A binder for this site on the ATP synthase epsilon chain, from the Terrabacteria group, faced a mixed chemical problem. Nonpolar side chains lay among lysines and carboxylates, across strands, loops and a helix, and covering the greasy surface meant also accommodating polar groups that would lose their water. All structures and binding outcomes here came from computation, and none was measured at the bench.

Target sequence: MMFKVMTQQGQSYQDEIEYAILKNEEGQMGILKDHIPIIVHIKEGYLKLVMDKATSFLVVERAVVEFKDNLLTVLALEAQIGANLEKAEQAFSDAKKERLELSKRENVDFSKQERELKENITKSKAGRV

Starting antibody Fv: VH: QITLKESGPTLVKPTQTLTLTCTVSGFSLTDYDVHWIRQPPGKALEWLGVIERNDNKDYNAAFMSRLTITKDNSKNQVVLTMNNMDPVDTATYYCARDLQSQNIFDYWGQGTLVTVSS VL: DIQMTQSPSSLSASVGDRVTITCKASQDISILVAWYQQKPGKAPKLLIYDASIRHTGVPDRFSGSGYGTDFTFTISSLQPEDIATYFCQQHYSDMATFGQGTKLEIK

Computed backbone of the complex, before any changes:
Amino acid sequence: MMFKVMTQQGQSYQDEIEYAILKNEEGQMGILKDHIPIIVHIKEGYLKLVMDKATSFLVVERAVVEFKDNLLTVLALEAQIGANLEKAEQAFSDAKKERLELSKRENVDFSKQERELKENITKSKAGRV
Amino acid sequence: QITLKESGPTLVKPTQTLTLTCTVSGFSLTDYDVHWIRQPPGKALEWLGVIERNDNKDYNAAFMSRLTITKDNSKNQVVLTMNNMDPVDTATYYCARDLQSQNIFDYWGQGTLVTVSS
Amino acid sequence: DIQMTQSPSSLSASVGDRVTITCKASQDISILVAWYQQKPGKAPKLLIYDASIRHTGVPDRFSGSGYGTDFTFTISSLQPEDIATYFCQQHYSDMATFGQGTKLEIK
């Protein structure tokens, strides 16, 4: 099935996955191929993305997750990827701190956040990009 | 059929270097990470390190000064080298396959007991 | 390092009993716990990962649950062949750490 994430800042990532596990404040759920259509909100949480030979974690804030027609789509305020949950949470914490510091200034440069997301995808054990 | 098998010496003297070979079958070392894990007699398992499908390595900090993991993809072999062996290093040594790089060990070798004594 | 603390350290039960083993992580690890069975003189065998997912070929009597720091492993109806030591393991971080084990014996 296909996976795609987009952030409010226009950062994006996509890949083919075997399945995902969504974790939010209320619990967890698995989404596999041919799962019924669903929309899930994640205030703070993550998605575990399982590929054929690798796994990645996407830590998200204020995300809407839609599954339909074997496409898992994530729209998030903030999203950071890592090879394990520890690394993804660290990348998320670093990106959130940087975004908060930039919001205190008049001239915000969103291009930096896009570069960070791309770099984290490159460092992921999933190895795609 | 997925298999892993550890081979090497069963008796090592203190200060000597241990070299163990893990021979794998039923999967490619270019597709899966392989870990080394040991178990001292009657004690908990200890993770030693990993060699990833892309040749990246990571080691337990407690052992990294004397531990080296290498592999030969064409020979289906992963090699553990551990310097300066001590009697406290007496353990059963296992190699194990990682499930999709998750640190989940879905297939293990039988293990080999290594005794370190004079 | 993330410590994994199991209880009880040993357990004796009869065939057909429900057996419960717990594992506590020293920090929040979400659902990222695996459970292994190790029979005397043998390698560990993966039973459960992601707290509740059975590995291929694992009988339905083995189950797991939990999140955060508190995890439970259950054998619904103990069989004679289930004599073993059982370990939890966290897979939240790069450095895998294991519980000290629970030795299960049959009365």
């Amino acid at each position: 099935m296909m996976f795609k994430v987009m952030t409010q800042q226009g950062q994006s990532y996509q890949d083919e996955i075997e399945y995902a596990i969504l974790k939010n404040e209320e619990g967890q759920m698995g989404i596999l191929k041919d799962h019924i259509p669903i929309i899930v909100h994640i205030k703070e949480g993550y998605l575990k993305l399982v590929m054929d030979k690798a796994t990645s974690f996407l830590v998200v804030e204020r995300a809407v997750v839609e599954f339909k027609d074997n496409l898992l789509t994530v729209l998030a305020l903030e999203a950071q990827i890592g090879a394990n949950l520890e690394k993804a949470e660290q990348a998320f914490s670093d990106a959130k701190k940087e975004r908060l510091e930039l919001s205190k200034r008049e001239n915000v440069d969103f291009s930096k956040q896009e570069r960070e997301l791309k770099e984290n995808i490159t460092k992921s054990k999933a190895g795609r990009v | 059929q997925i298999t892993l098998k550890e081979s090497g010496p069963t008796l090592v003297k203190p200060t000597q270097t241990l070299t163990l070979t893990c021979t794998v079958s039923g999967f490619s070392l270019t597709d899966y990470d392989v870990h080394w894990i040991r178990q001292p007699p009657g004690k908990a398992l200890e993770w030693l390190g990993v060699i990833e499908r892309n040749d990246n390595k990571d080691y337990n900090a407690a052992f990294m000064s004397r531990l080296t993991i290498t592999k030969d993809n064409s020979k289906n072999q992963v090699v553990l080298t551990m310097n300066n062996m001590d009697p406290v290093d007496t353990a059963t040594y296992y190699c194990a396959r990682d499930l999709q790089s998750q640190n989940i060990f879905d297939y293990w070798g039988q293990g080999t007991l290594v005794t370190v004594s004079s | 390092d993330i410590q994994m603390t199991q209880s009880p350290s040993s357990l004796s039960a009869s065939v057909g009993d429900r057996v419960t083993i717990t594992c506590k992580a020293s920090q929040d690890i979400s659902i990222l716990v695996a459970w292994y069975q190790q029979k005397p003189g043998k390698a560990p065998k993966l039973l459960i990962y992601d707290a509740s997912i059975r590995h291929t070929g694992v009988p339905d009597r083995f189950s797991g649950s939990g999140y955060g720091t508190d995890f439970t492993f259950t054998i619904s109806s103990l069989q004679p062949e289930d004599i073993a030591t059982y370990f939890c393991q966290q897979h939240y971080s790069d450095m895998a750490t294991f519980g000290q084990g629970t030795k299960l014996e049959i009365k």

H: and L: mark the antibody's heavy and light chains, and target residues have no prefix. Numbering runs sequentially along each chain, without an antibody scheme. Each design was made from, and compared with, the best so far, called the parent.

Design 1 was H:S101->G + L:A96->L. The serine, in CDR-H3, grazed K53, and the alanine had no lasting target contact. Computed binding went up, and this became the parent. H:G101 brushed K53, A54 and T55, while L:L96 made no steady contact. Nearby, H:Q100 gained packing against V50 but lost contacts with D52, K53 and A54. Glycine's flexibility may have let the loop resettle, though neither edit was tested alone.

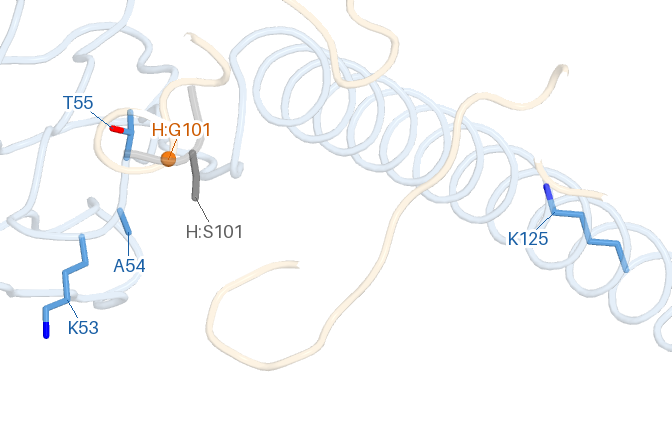
H:S101->G near K53, A54 and T55, with the old side chain gray, the new orange and the target blue. Dashes in these pictures mark polar contacts in a single prediction; the text follows the consensus of the predictions, so the two can differ.

Design 2 combined H:R53->W + H:Q100->H + L:S30->W. The arginine lay against K53 and hydrogen-bonded to its backbone; the glutamine touched V50 and bonded to E18, M51, A54 and T55; the serine bonded to Y46. The set was predicted to strengthen binding and was carried forward. H:W53 still rested on K53, and H:H100 met V50 and D52 while keeping bonds to M51 and T55. L:W30, in CDR-L1, spread over I21, K23, Q28, Y46, K48 and L85. An indole can cover both nonpolar residues and the carbon stems of lysines, which plausibly contributed.

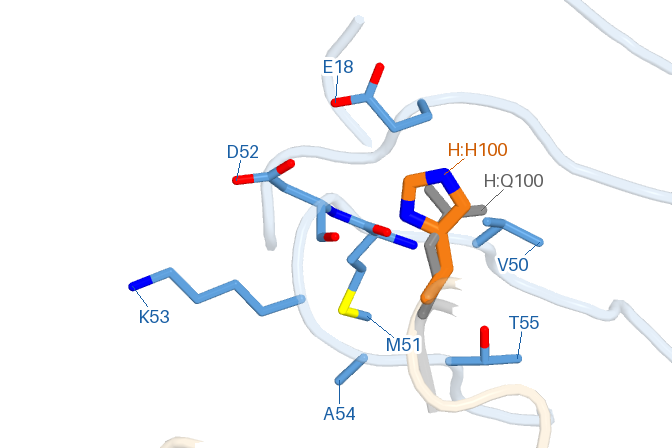
H:Q100->H beside E18 and the stretch from V50 to T55.

Design 3 made H:H100->Q + L:W30->S + L:S93->N. The histidine had held the V50–T55 stretch, the tryptophan the patch around Y46, and the serine had touched E86. Computed binding fell sharply. No reliable arrangement of the complex emerged, so lost tryptophan packing was only a possible cause.

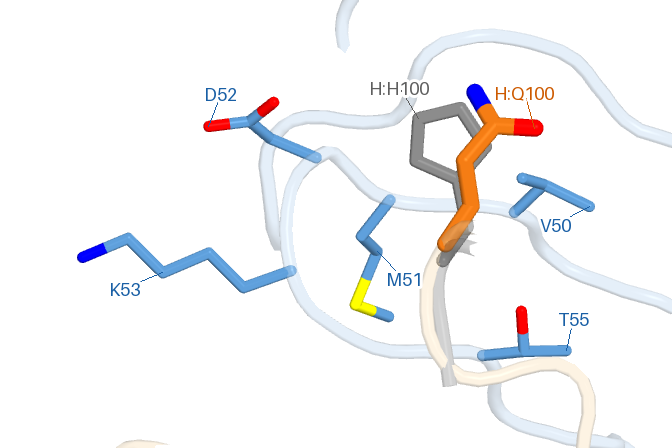
H:H100->Q overlaid on the parent's pose near V50, D52 and T55.

Design 4 was H:D55->G + H:H100->Q + L:W30->S, changing the same two contact residues and an aspartate with no steady target partner. It was predicted to be very harmful, and the antibody could not be placed with confidence. Suspicion fell on the edits shared with design 3.

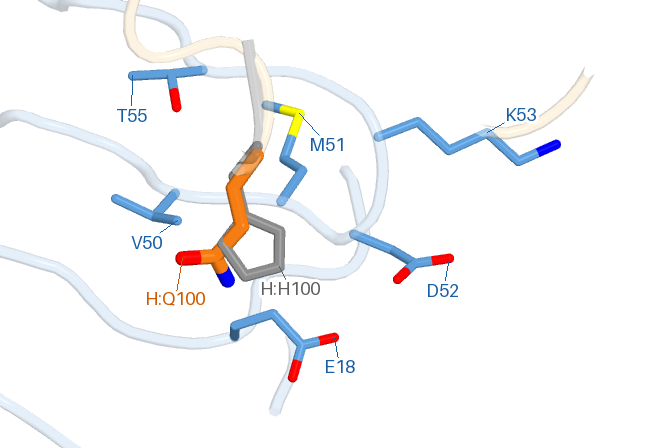
H:H100->Q on the parent's pose, with E18, V50 and T55.

In design 5, H:H100->G + H:Q102->D + L:L32->F replaced the histidine, a glutamine touching K48 and T55, and a leucine against F57 and L85. Predicted binding weakened greatly, leaving no dependable structure. Glycine may have sacrificed packing, or phenylalanine crowded the leucine's space.

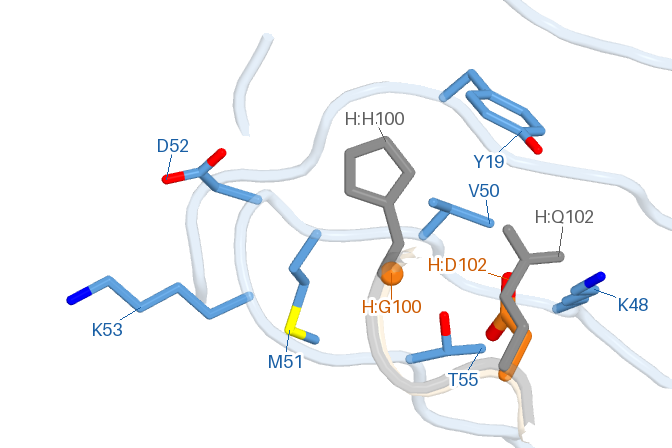
H:H100->G + H:Q102->D on the parent's pose near K48, V50 and T55.

Design 6, H:H100->Q + L:S93->N, altered the contacts with V50–T55 and E86 while retaining L:W30. Computed binding dropped steeply, and the docking was uncertain. In this parent, then, a large loss did not require removing that tryptophan.

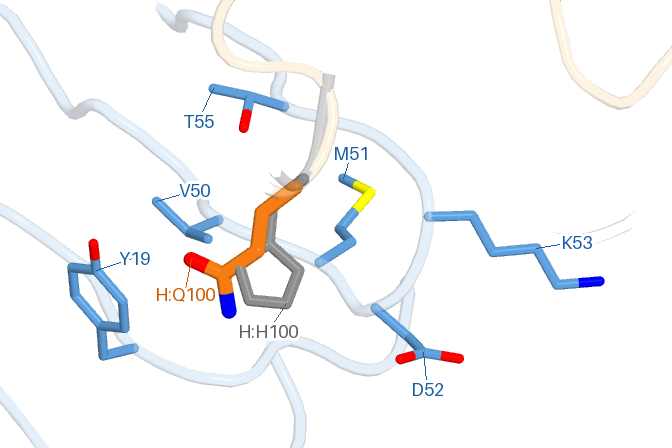
H:H100->Q superimposed on the parent's pose near Y19, V50 and D52.

Design 7 applied H:H100->R + L:W30->D + L:L32->F to the residues covering V50, the Y46 patch and F57. These edits were predicted to weaken binding severely. With no trustworthy geometry, the cost of putting charges against nonpolar surface remained a conjecture.

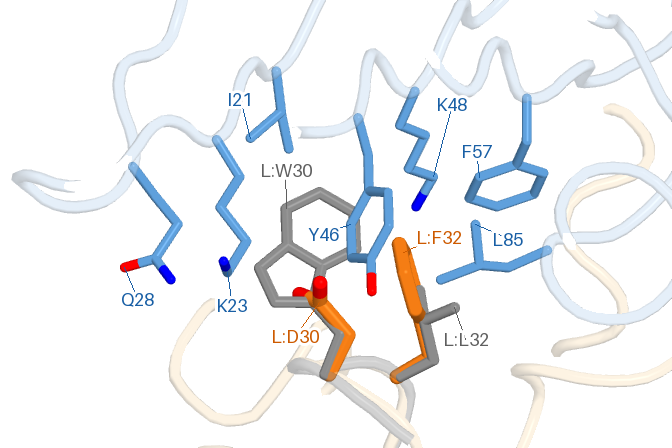
L:W30->D + L:L32->F on the parent's pose, facing Y46, F57 and L85.

Design 8 was H:D31->L + H:D33->E + H:G101->A. H:D31 formed a salt bridge with K53, which the other two only skimmed. Computed binding went far down. H:L31 still touched K53 but could not pair with its charge, and H:T30 and H:W53 lost their hold on it. A poorer setting for this lysine was the likely problem.

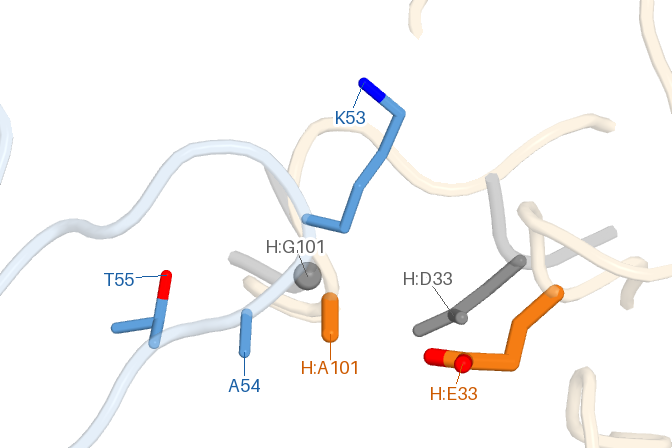
H:G101->A + H:D33->E beside K53, A54 and T55.

Design 9 brought H:G101->R + L:L32->I + L:Y92->H. The glycine lay close to K53–T55, the leucine met F57 and L85, and the tyrosine ran along the helix at L85, E86 and E89. The combination was predicted to do great harm, and no clear binding mode appeared. Arginine may have been too bulky, or the light chain may have fitted the helix less well.

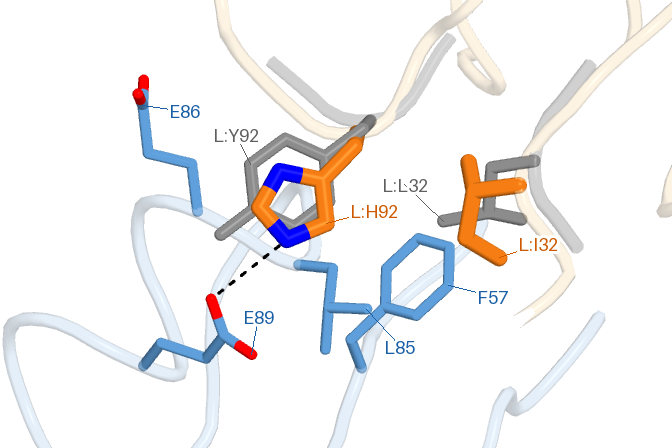
L:Y92->H + L:L32->I with F57, L85, E86 and E89.

In design 10, H:D33->Y + L:L32->F + L:S93->K changed residues that grazed K53, leaned on F57 and L85, and touched E86, respectively. Modelled binding declined heavily, without a credible complex to inspect. All three side chains grew, so crowding might have outweighed any attraction between the new lysine and E86.

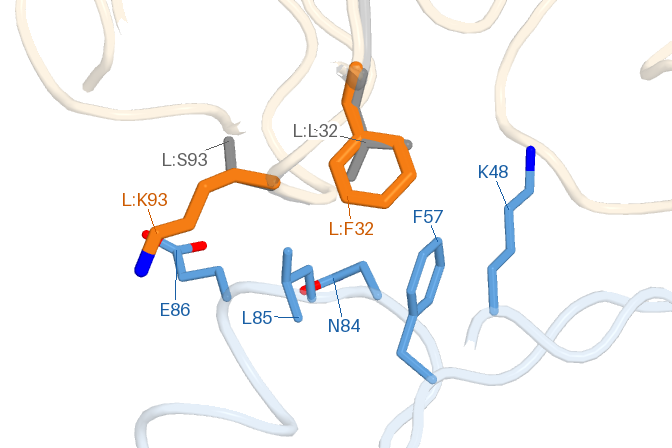
L:L32->F + L:S93->K on the parent's pose near F57, L85 and E86.

Design 11 was H:T30->S + H:W53->V + L:S93->E. The first two residues contacted K53, and the third E86. A large fall in computed binding followed. The K53 contacts faded, L:E93 sat near the equally negative E86, and L:Y92 lost its backbone bonds to L85 and E86. Repulsion probably helped loosen CDR-L3 from the helix.

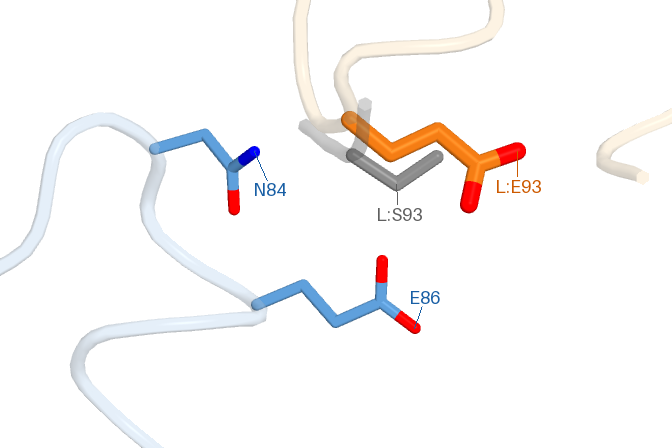
L:S93->E next to N84 and E86.

Design 12 joined H:W53->L + H:H100->Q + L:S93->N, at residues contacting K53, V50–T55 and E86. The edits were predicted to be helpful, making this the parent. H:L53 hardly reached K53, H:Q100 hydrogen-bonded to E18, M51, A54 and T55, and the neutral amide of L:N93 bonded to E86. Only H:W53->L separated this from design 6, so it was decisive in this background. Its own contacts did not explain why; perhaps the smaller side chain gave the other loops room to settle.

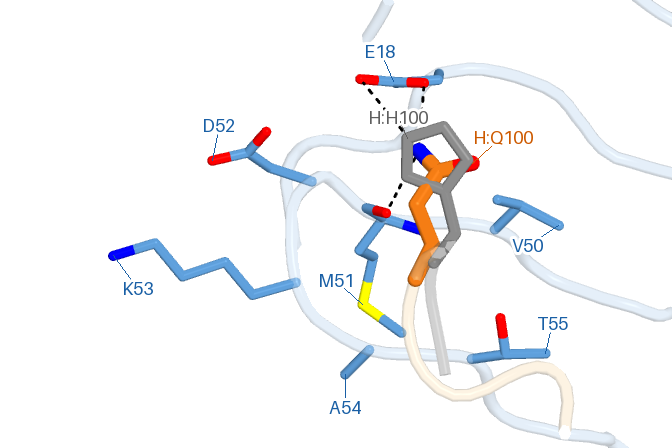
H:H100->Q among E18, V50, M51, A54 and T55.

Design 13 made H:L53->D + L:W30->H + L:H91->D. The leucine and histidine lightly touched K53 and K48, respectively, while the tryptophan covered its patch, now including F57. Computed binding went down markedly. L:H30 bonded to E89 but kept only Y46 and L85 from that patch, and neither aspartate formed a salt bridge. The smaller ring probably buried too little surface.

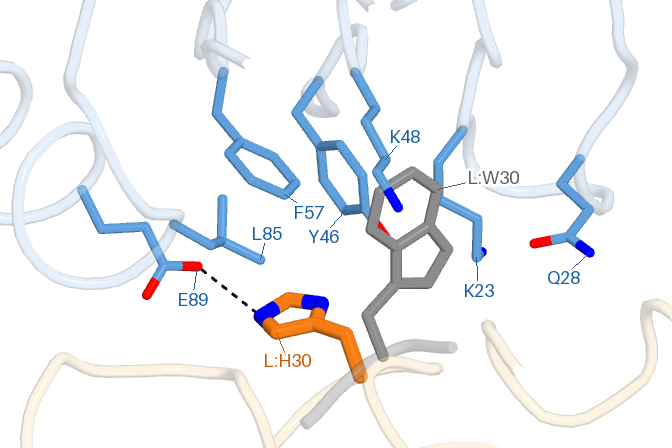
L:W30->H with Q28, Y46, F57, L85 and E89.

Design 14, H:L53->R + L:W30->D + L:L32->F, changed the leucine near K53 and two residues covering F57 and L85. Binding was predicted to be much weaker, and the antibody's position was unresolved. The light-chain pair, shared with design 7, may have spoiled the nonpolar fit.

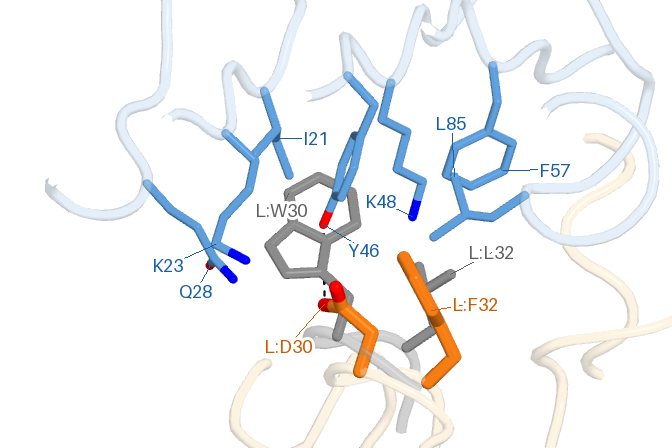
L:W30->D + L:L32->F near I21, Y46, F57 and L85.

Design 15 was H:Q100->H + L:W30->D + L:N93->S, replacing partners of E18, the Y46 patch and E86. Computed binding plunged, and no placement was convincing. The histidine and serine had both served in design 2, which pointed to the aspartate without isolating it.

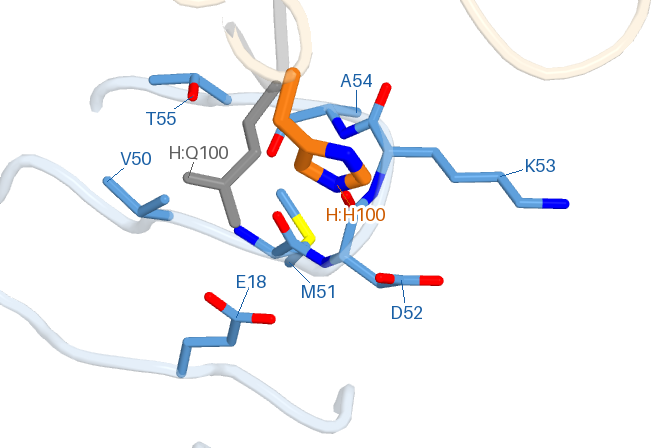
H:Q100->H laid over the parent's pose near E18, V50 and T55.

Design 16 combined L:I31->L + L:Y92->M + L:D94->Q. The isoleucine touched I21 and Q28, the tyrosine lined the helix, and the aspartate bonded to N84 and paired with K87. The edits were predicted to weaken binding. L:L31 lost I21, L:M92 kept the backbone bonds but packed against only L85, and L:Q94 merely brushed N84. Reduced packing and the missing salt bridge probably both mattered.

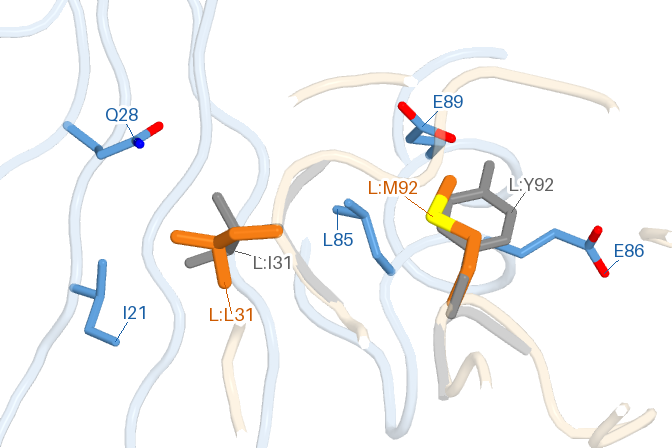
L:Y92->M + L:I31->L with I21, Q28, L85, E86 and E89.

Design 12 ranked best overall, with predicted binding far above the start. It carried H:R53->L + H:S101->G + L:S30->W + L:S93->N + L:A96->L.

Final sequence: VH: QITLKESGPTLVKPTQTLTLTCTVSGFSLTDYDVHWIRQPPGKALEWLGVIELNDNKDYNAAFMSRLTITKDNSKNQVVLTMNNMDPVDTATYYCARDLQGQNIFDYWGQGTLVTVSS VL: DIQMTQSPSSLSASVGDRVTITCKASQDIWILVAWYQQKPGKAPKLLIYDASIRHTGVPDRFSGSGYGTDFTFTISSLQPEDIATYFCQQHYNDMLTFGQGTKLEIK

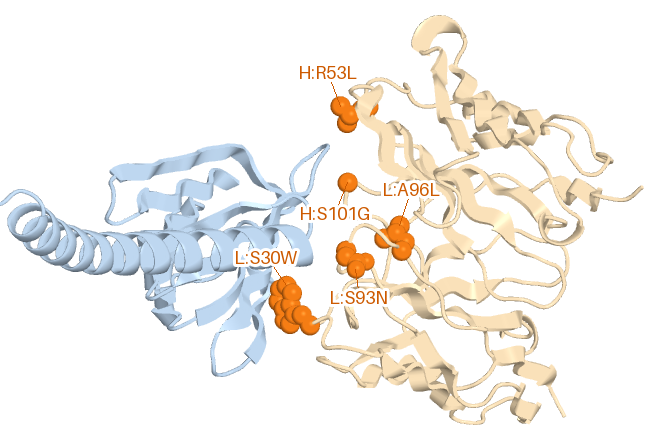
The final complex, with the target pale blue, the binder pale orange and side chains differing from the start as orange spheres.

Because edits came in groups, most preferences for this target were inferences. The predictions favored a broad aromatic, L:W30, over the patch around Y46, flanked by aliphatic L:I31 and L:L32. Along the helix they favored aromatic L:Y92, a small neutral polar residue at L:93 facing E86, and acidic L:D94 against K87. Two more carboxylates, H:D31 and L:D50, paired with K53 and K48, and the amide of H:Q102 also bonded to K48. The V50–T55 stretch suited a hydrogen-bonding residue at H:100 beside glycine at H:101, chosen together with H:53: histidine with tryptophan, or, in the best design, glutamine with leucine. The predictions disfavored combinations that shrank or charged L:30, put phenylalanine at L:32, set an acid beside E86, or removed the salt bridges to K53 and K87.